# Design review: a minibinder for a y4mF family transcriptional regulator

The binder covered a largely polar surface on a y4mF family transcriptional regulator from Flavobacteriales. The site centred on two helices and the loop between them, where exposed alanines and an isoleucine lay among charged side chains.

Target sequence: MTEKEKALLRFGMNFRKVRKSLGLSQDDVAANSDRLIKATISDTENGKRNIELTTLLDLAKGIGKPPMLLLDYDHNSDITIKDLK

Starting binder sequence: SLPAFMRRLLRKAAAGEDPQAVLRTGYEVRRRLHDKRLRLKALRAAGEEVEQDPDDNEDYEDEDPPMTEAQLDAMFRLVEAGRGAEFLRSLAQ

In silico complex, binder last:
């Protein structure tokens, strides 16, 4: 797994965690965002998409939180087999 | 089997939320998604780059197909009639 793939997965796992802690579905995030569709959110959470800055800002809008919350995690955490499921 | 958003509405009602409010909120989310889909389609037709990747979205957490206008209208009628508790109970069976 490349460093890029790890970084995308860490971001996606953190976003999913934050979203679920707020009791929000992917559709709730999409409904509250300006331009996101569920597919973008799903791909992001699974580390399948390298997102643009404007997508990051729209994800934050979708959960109703400051964008800095989406980057507040350990950026060097180890990826485990459970994380890949 | 029920759509994932319907199951979410049932869980909220089972957790003690007001069924009428749960149904209204569910309708509003579905309506916003429908209206945004149309808005994004119009922007794309006008030549704007919009965020969309329709071909690779097989890994959805929940499977919720887009609602049609007719389905949204039917859901709206239930909301306006105040029949949220009746409707959600019928789905729980």
């Amino acid at each position: 797994m490349t460093e890029k793939e790890k970084a995308l997965l860490r971001f996606g796992m953190n976003f999913r965690k934050v979203r679920k802690s707020l009791g929000l579905s992917q559709d709730d995030v999409a409904a509250n965002s300006d331009r996101l569709i569920k597919a973008t959110i799903s791909d992001t959470e699974n580390g399948k998409r390298n997102i643009e800055l404007t997508t990051l800002l729209d994800l934050a809008k979708g959960i109703g939180k400051p964008p800095m919350l989406l980057l507040d995690y350990d950026h060097n955490s180890d990826i485990t087999i459970k994380d890949l499921k | 089997s029920l759509p994932a958003f319907m199951r979410r509405l049932l869980r909220k009602a089972a957790a003690g939320e007001d069924p009428q409010a749960v149904l209204r909120t569910g309708y509003e989310v579905r309506r916003r998604l429908h209206d945004k889909r149309l808005r994004l389609k119009a922007l794309r037709a006008a030549g704007e780059e919009v965020e969309q990747d329709p071909d690779d979205n097989e890994d959805y957490e929940d499977e919720d197909p887009p609602m049609t206008e007719a389905q949204l209208d039917a859901m709206f009628r239930l909301v306006e009639a105040g029949r949220g508790a009746e409707f959600l109970r019928s789905l729980a069976q």

All structures were computed, and every statement about binding came from a prediction rather than a measurement. Each variant was made from and compared with the parent, the best design at that point. Replacements always refer to the binder.

## The second helix and the loop beyond it

The variant p.Leu33Val shortened a leucine in the binder's second helix that rested against target Asp27, Ala30 and Ala31. It was predicted to diminish binding sharply. No reliable complex was modelled; valine probably could not reach the alanines, and its branching also suits a helix less well.

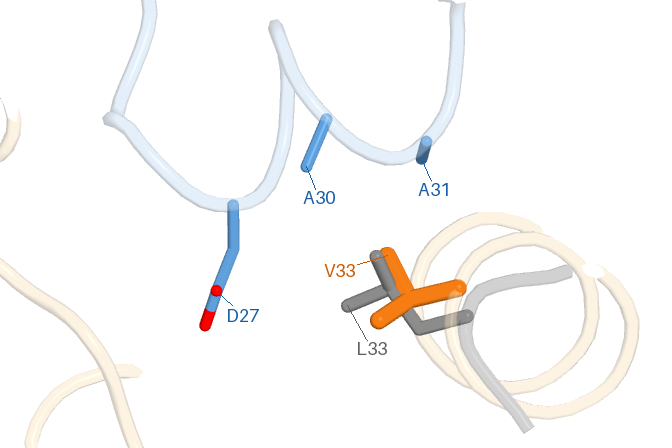
Binder p.Leu33Val overlaid on the parent's pose, with the old side chain gray, the new one orange, and target Asp27, Ala30 and Ala31 blue. Dashes in these pictures mark polar contacts in a single prediction; a bond that most other predictions lack is treated as absent in the text.

In p.Arg39Ile/p.Glu51Ile, isoleucines replaced a helix arginine that bonded to the side chain and backbone of target Asp34 and a loop glutamate that hydrogen-bonded to target Thr55. The pair was expected to reduce affinity. The binder's placement became uncertain, perhaps through lost polar bonds, but neither replacement could be blamed alone.

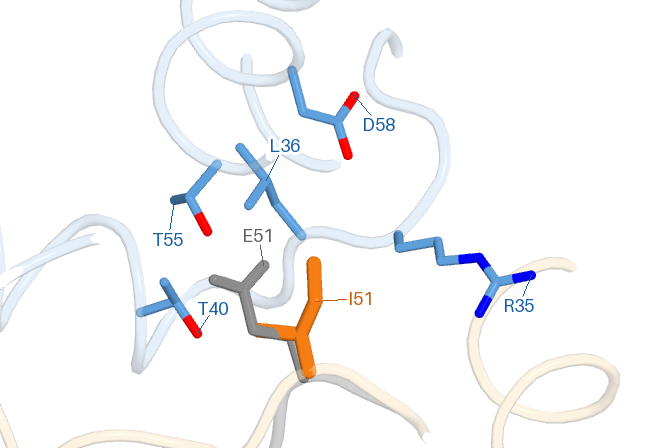
Binder p.Glu51Ile overlaid on the parent's pose, near target Arg35, Thr40 and Thr55.

Binder Leu40, which lay against target Arg35, was shortened in p.Leu40Val. A large reduction in affinity was expected. The variant had no dependable pose, and the likely explanation was that valine fell short of the target loop.

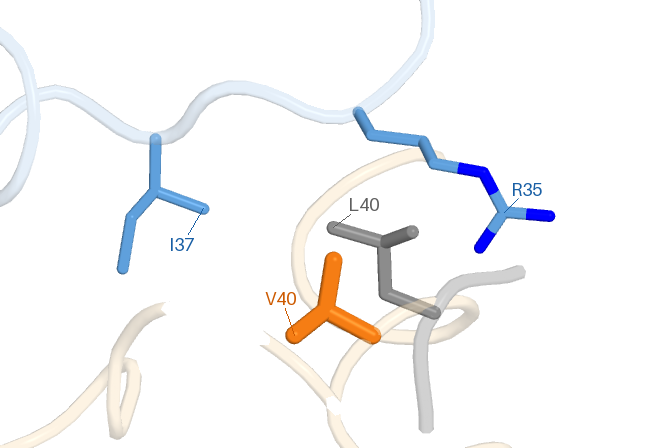
Binder p.Leu40Val with target Arg35 and Ile37.

In the binder's long loop, p.Glu61Val removed a glutamate that formed salt bridges with target Arg19 and Lys20 but sat near target Glu45. Predicted binding was essentially unchanged. Valine made no lasting contact, while binder Asp64 gained a salt bridge to target Lys38. That bridge and relief from like-charge repulsion may have offset the loss.

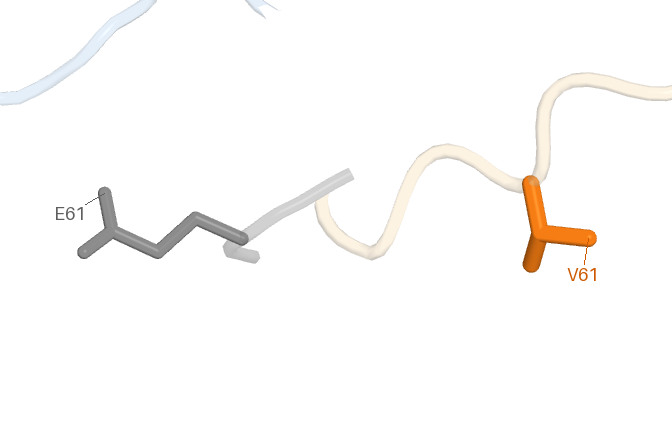
Binder p.Glu61Val, with the parent overlaid on the new pose and no target residue close enough to show.

The variant p.Arg32Lys/p.Asp53Tyr changed a helix arginine that touched target Ala31 and hydrogen-bonded to target Asn32, along with a loop aspartate that grazed target Ile37. It was predicted to boost binding and became the parent. Lys32 kept the alanine contact without the hydrogen bond, Tyr53 still only brushed the isoleucine, and binder Val29 met target Asp27. These contacts did not clearly explain the gain or assign it to either replacement.

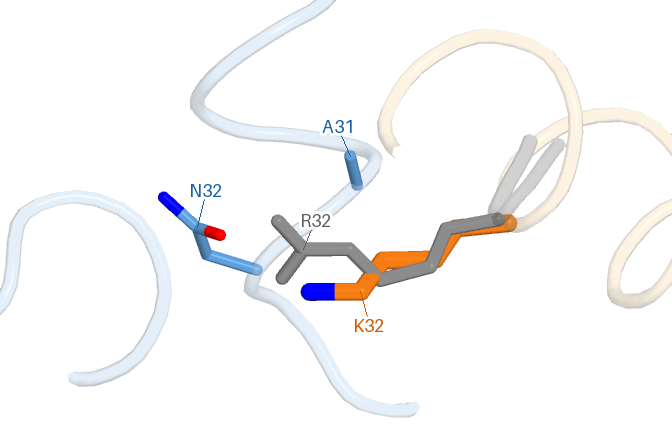
Binder p.Arg32Lys with target Ala31 and Asn32.

## The third helix

Binder Phe76 had no persistent target contact before p.Phe76Arg. Affinity was expected to stay about level, and the parent was retained. Although some binder loop contacts shifted, arginine also found no partner, suggesting that this position lay outside the interface.

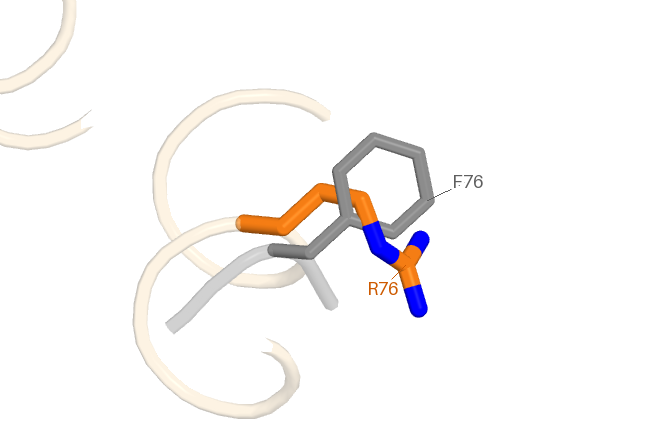
Binder p.Phe76Arg, with no target residue close enough to show.

## The target surface from Asp27 to Ile37

The replacement p.Lys36Ile removed a second-helix lysine that hydrogen-bonded to the backbone of target Ala30, Ser33 and Leu36 and to the Ser33 side chain. This was predicted to diminish binding greatly, and no trustworthy pose emerged. The lysine's ammonium group probably capped carbonyl oxygens exposed at the end of the target helix, which a hydrocarbon side chain cannot do.

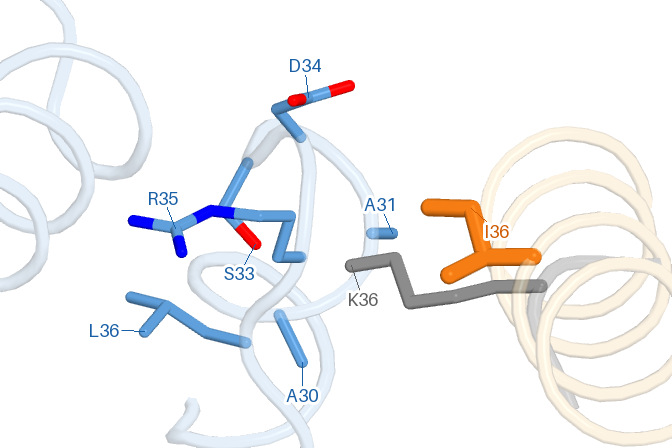
Binder p.Lys36Ile overlaid on the parent's pose, near target Ala30, Ser33 and Leu36.

With p.Arg39Lys, the arginine bonded to target Asp34 gave way to another positive residue. Expected affinity fell steeply. Lysine held no stable contact, which suggested that charge alone could not substitute for arginine's reach and hydrogen-bonding geometry.

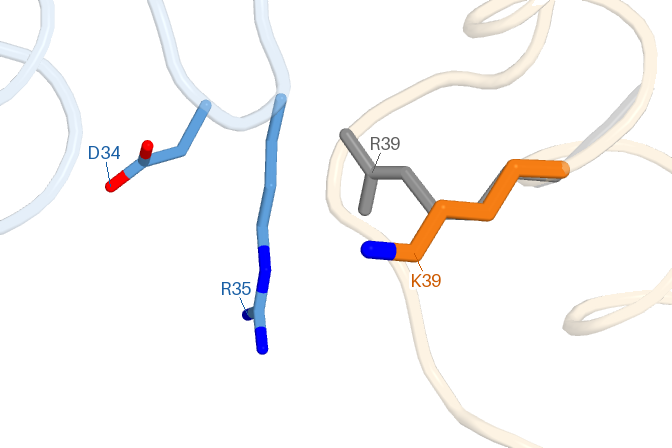
Binder p.Arg39Lys with target Asp34 and Arg35.

Binder Arg30 formed a salt bridge with target Asp27, and p.Arg30Phe put an aromatic ring in its place. The change was predicted to diminish binding severely. Phenylalanine only skimmed the aspartate, and the missing charge pair was the likely cost.

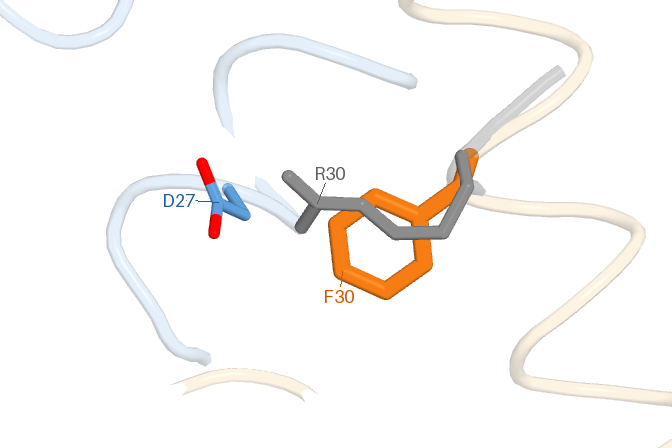
Binder p.Arg30Phe with target Asp27.

Two amides entered the second helix in p.Val29Asn/p.Lys36Gln, replacing the valine against target Asp27 and the lysine bonded to the target backbone. Together they were expected to reduce affinity greatly. The complex could not be modelled with confidence. Neutral glutamine was plausibly a poor cap, although the asparagine may also have contributed.

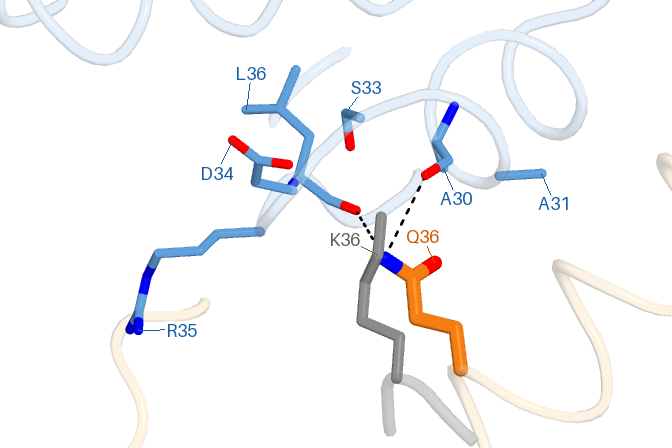
Binder p.Lys36Gln with target Ala30, Ser33, Leu36 and their neighbours.

The variant p.Leu40Phe enlarged a leucine that, in this parent, made only glancing contact with target Arg35 and Ile37. It was expected to enhance affinity and was carried forward. Phenylalanine settled against both residues, probably because its broad ring better covered the isoleucine and the arginine's hydrocarbon stem. Binder Glu51 and Tyr53 also closed against target Ile37, and Glu51 traded its hydrogen bond with target Thr55 for one with target Thr40.

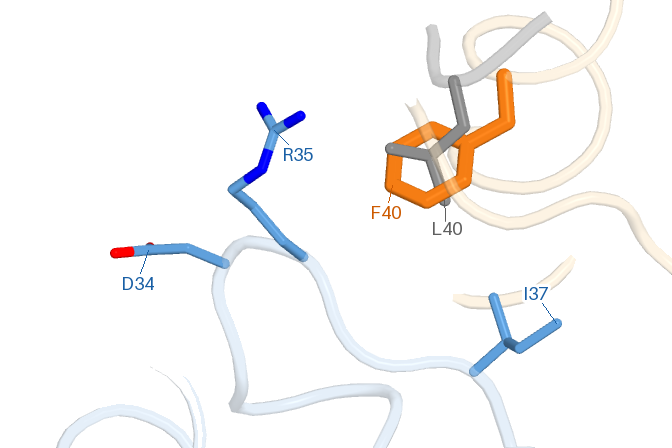
Binder p.Leu40Phe with target Asp34, Arg35 and Ile37.

In p.Lys36Leu/p.Asp62Leu, leucines replaced the capping lysine and a loop aspartate whose backbone bonded to target Lys38. A large loss of binding was predicted, with no credible pose. Removal of the ammonium group again offered a likely reason, though the two effects were not separated.

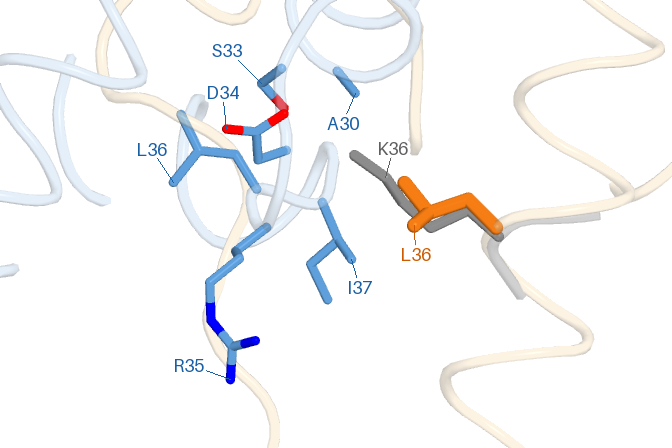
Binder p.Lys36Leu overlaid on the parent's pose, near target Ala30, Ser33 and Leu36.

The replacement p.Glu51Gln neutralised a loop residue that touched target Ile37, hydrogen-bonded to target Thr40 and paired with target Arg49. It was predicted to diminish binding. Glutamine kept the first two contacts and added bonds to the backbone of target Arg35 and Ile37, but these apparently did not repay the lost salt bridge.

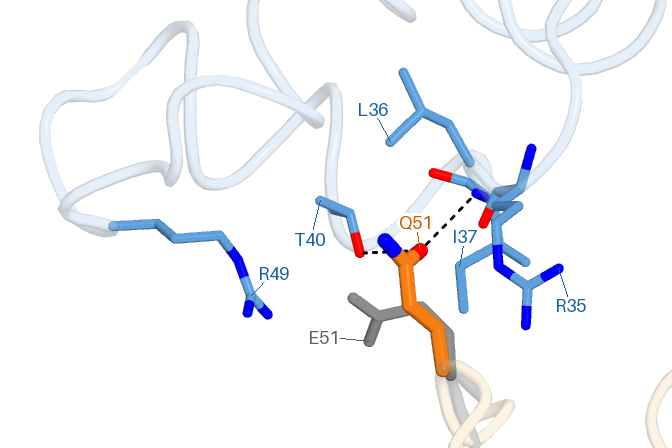
Binder p.Glu51Gln with target Arg35, Ile37, Thr40 and Arg49.

Binder Val29, by then resting on target Ala31, became long and charged in p.Val29Arg. Affinity was expected to drop sharply. No convincing complex was obtained; arginine may have been too bulky here, despite the acidic target residues nearby.

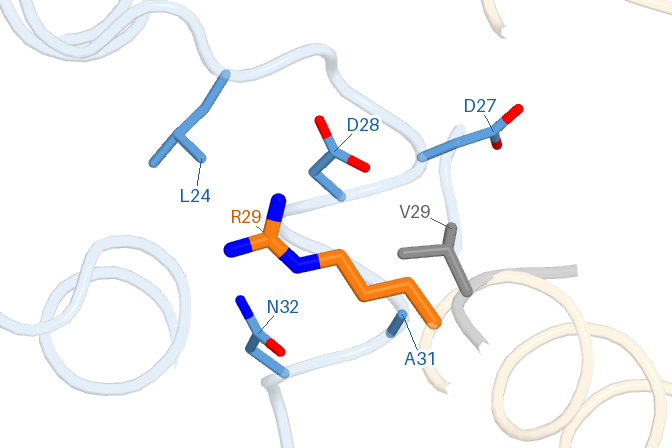
Binder p.Val29Arg with target Leu24, Asp27, Asp28, Ala31 and Asn32.

The variant p.Phe40Tyr added a hydroxyl to the ring lying on target Arg35 and Ile37. This was expected to reduce affinity. Tyrosine preserved both contacts and hydrogen-bonded to the backbone of target Asp34 and Arg35, so the contacts did not explain the decline. Stripping water from the hydroxyl may have cost more than the bonds returned.

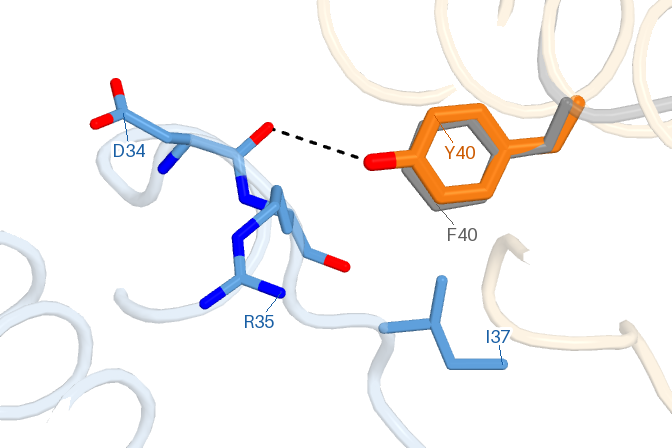
Binder p.Phe40Tyr with target Asp34, Arg35 and Ile37.

## The binder's acidic loop and second helix

Within an acidic stretch of the binder loop, p.Glu63Ala trimmed a glutamate that scarcely reached target Lys38. It was predicted to boost binding, and this variant became the parent. Alanine remained just as peripheral, but binder Tyr60 gained contact with target Lys38, and binder Glu61 with target Gln26. Less crowding of negative charge may have let the loop settle better.

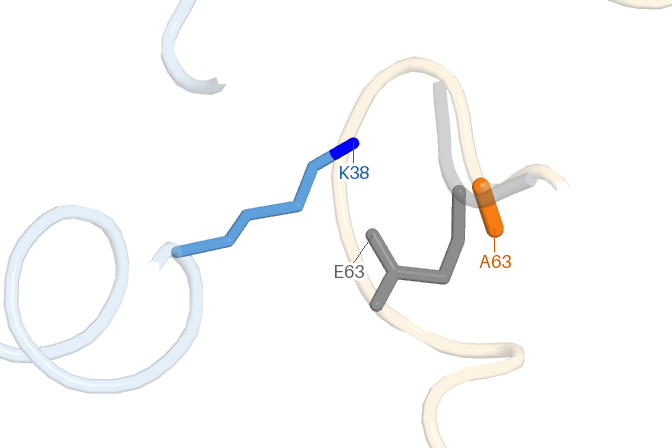
Binder p.Glu63Ala with target Lys38.

The pair p.Phe40Tyr/p.Glu61Ala altered both the ring on target Arg35 and Ile37 and a glutamate that now paired with target Arg19, touched target Gln26 and bonded through its backbone to target Lys38. It was expected to reduce affinity greatly. Tyrosine stayed against its partners, but alanine disengaged, and binder Glu49 and Asp62 lost their backbone bonds to the target. Tyrosine alone had cost less in the previous parent, so the alanine probably added to the damage.

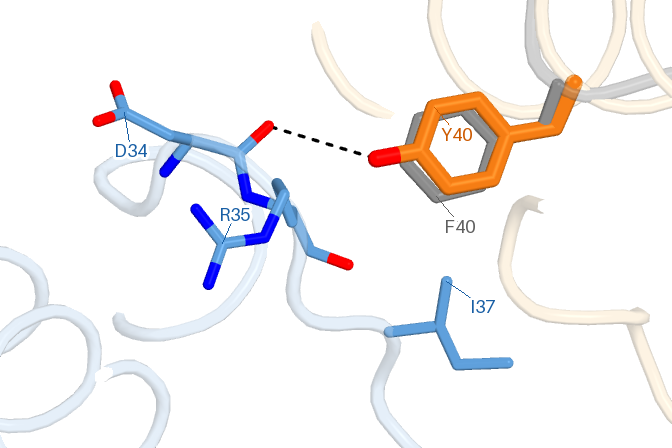
Binder p.Phe40Tyr from the paired variant, with target Asp34, Arg35 and Ile37.

In p.Glu61Asp, the same partner of target Arg19 kept its charge but lost a methylene group. Predicted binding diminished sharply. Aspartate made no sustained contact, presumably for lack of reach. Since valine had been tolerated in the starting design, reliance on glutamate seemed to depend on the loop's later arrangement.

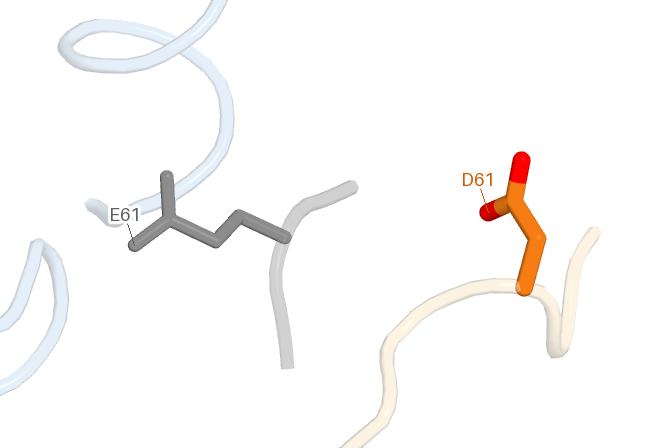
Binder p.Glu61Asp, with the parent overlaid on the new pose and no target residue close enough to show.

The replacement p.Lys36Tyr exchanged the lysine bonded to target Ala30, Ser33 and Leu36 for an aromatic residue. It was predicted to diminish binding severely. The binder adopted a different pose, with tyrosine against target Ser21 and Leu22, suggesting that the lysine had helped fix its position.

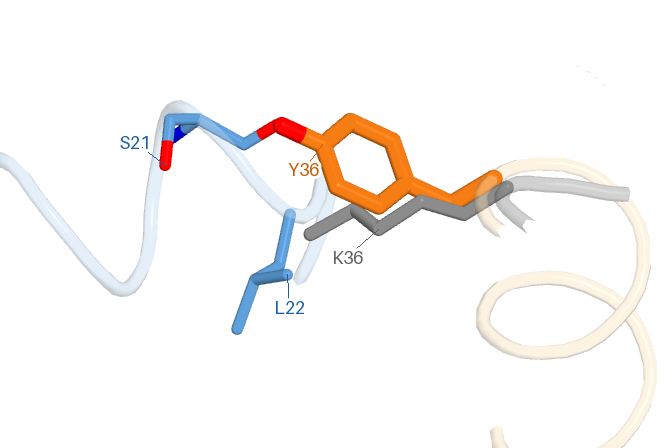
Binder p.Lys36Tyr with target Ser21 and Leu22, the parent overlaid on the new pose.

## The interface as a whole

The best design carried p.Arg32Lys/p.Leu40Phe/p.Asp53Tyr/p.Glu63Ala, which together were predicted to boost binding greatly over the start.

Final binder sequence: SLPAFMRRLLRKAAAGEDPQAVLRTGYEVRRKLHDKRLRFKALRAAGEEVEQYPDDNEDYEDADPPMTEAQLDAMFRLVEAGRGAEFLRSLAQ

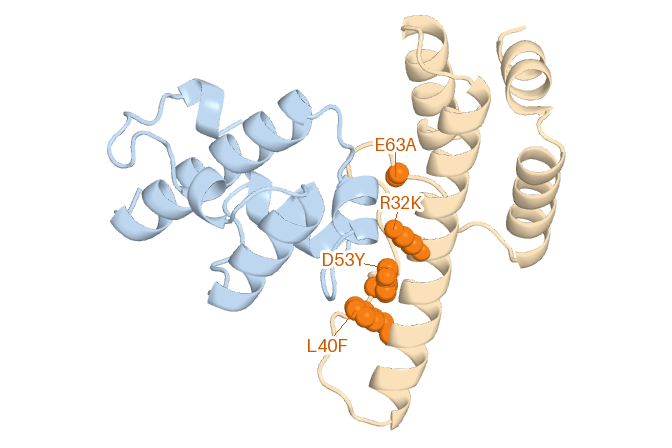
The final complex, with the target pale blue, the binder pale orange and side chains that differ from the start as orange spheres.

On the binder's second helix, the predictions favored Lys36 against the backbone around target Ser33, Leu33 over target Ala30 and Ala31, a compact Val29, and Arg30 opposite target Asp27. At position 40, phenylalanine suited target Arg35 and Ile37 better than leucine, valine or tyrosine. Binder Arg39 was also worth keeping, although its bridge to target Asp34 was not among the final contacts.

In the binder loop, they favored Glu51 near target Arg49, Glu61 reaching target Arg19 in the later designs, and alanine over glutamate at position 63. Binder Lys32 and Tyr53 were supported only as a pair. The predictions argued against shortening side chains at 33, 39 and 40, replacing Lys36, or giving up the salt bridge at 51 for extra hydrogen bonds. Even replacements that kept the charge could be costly when they lost the reach.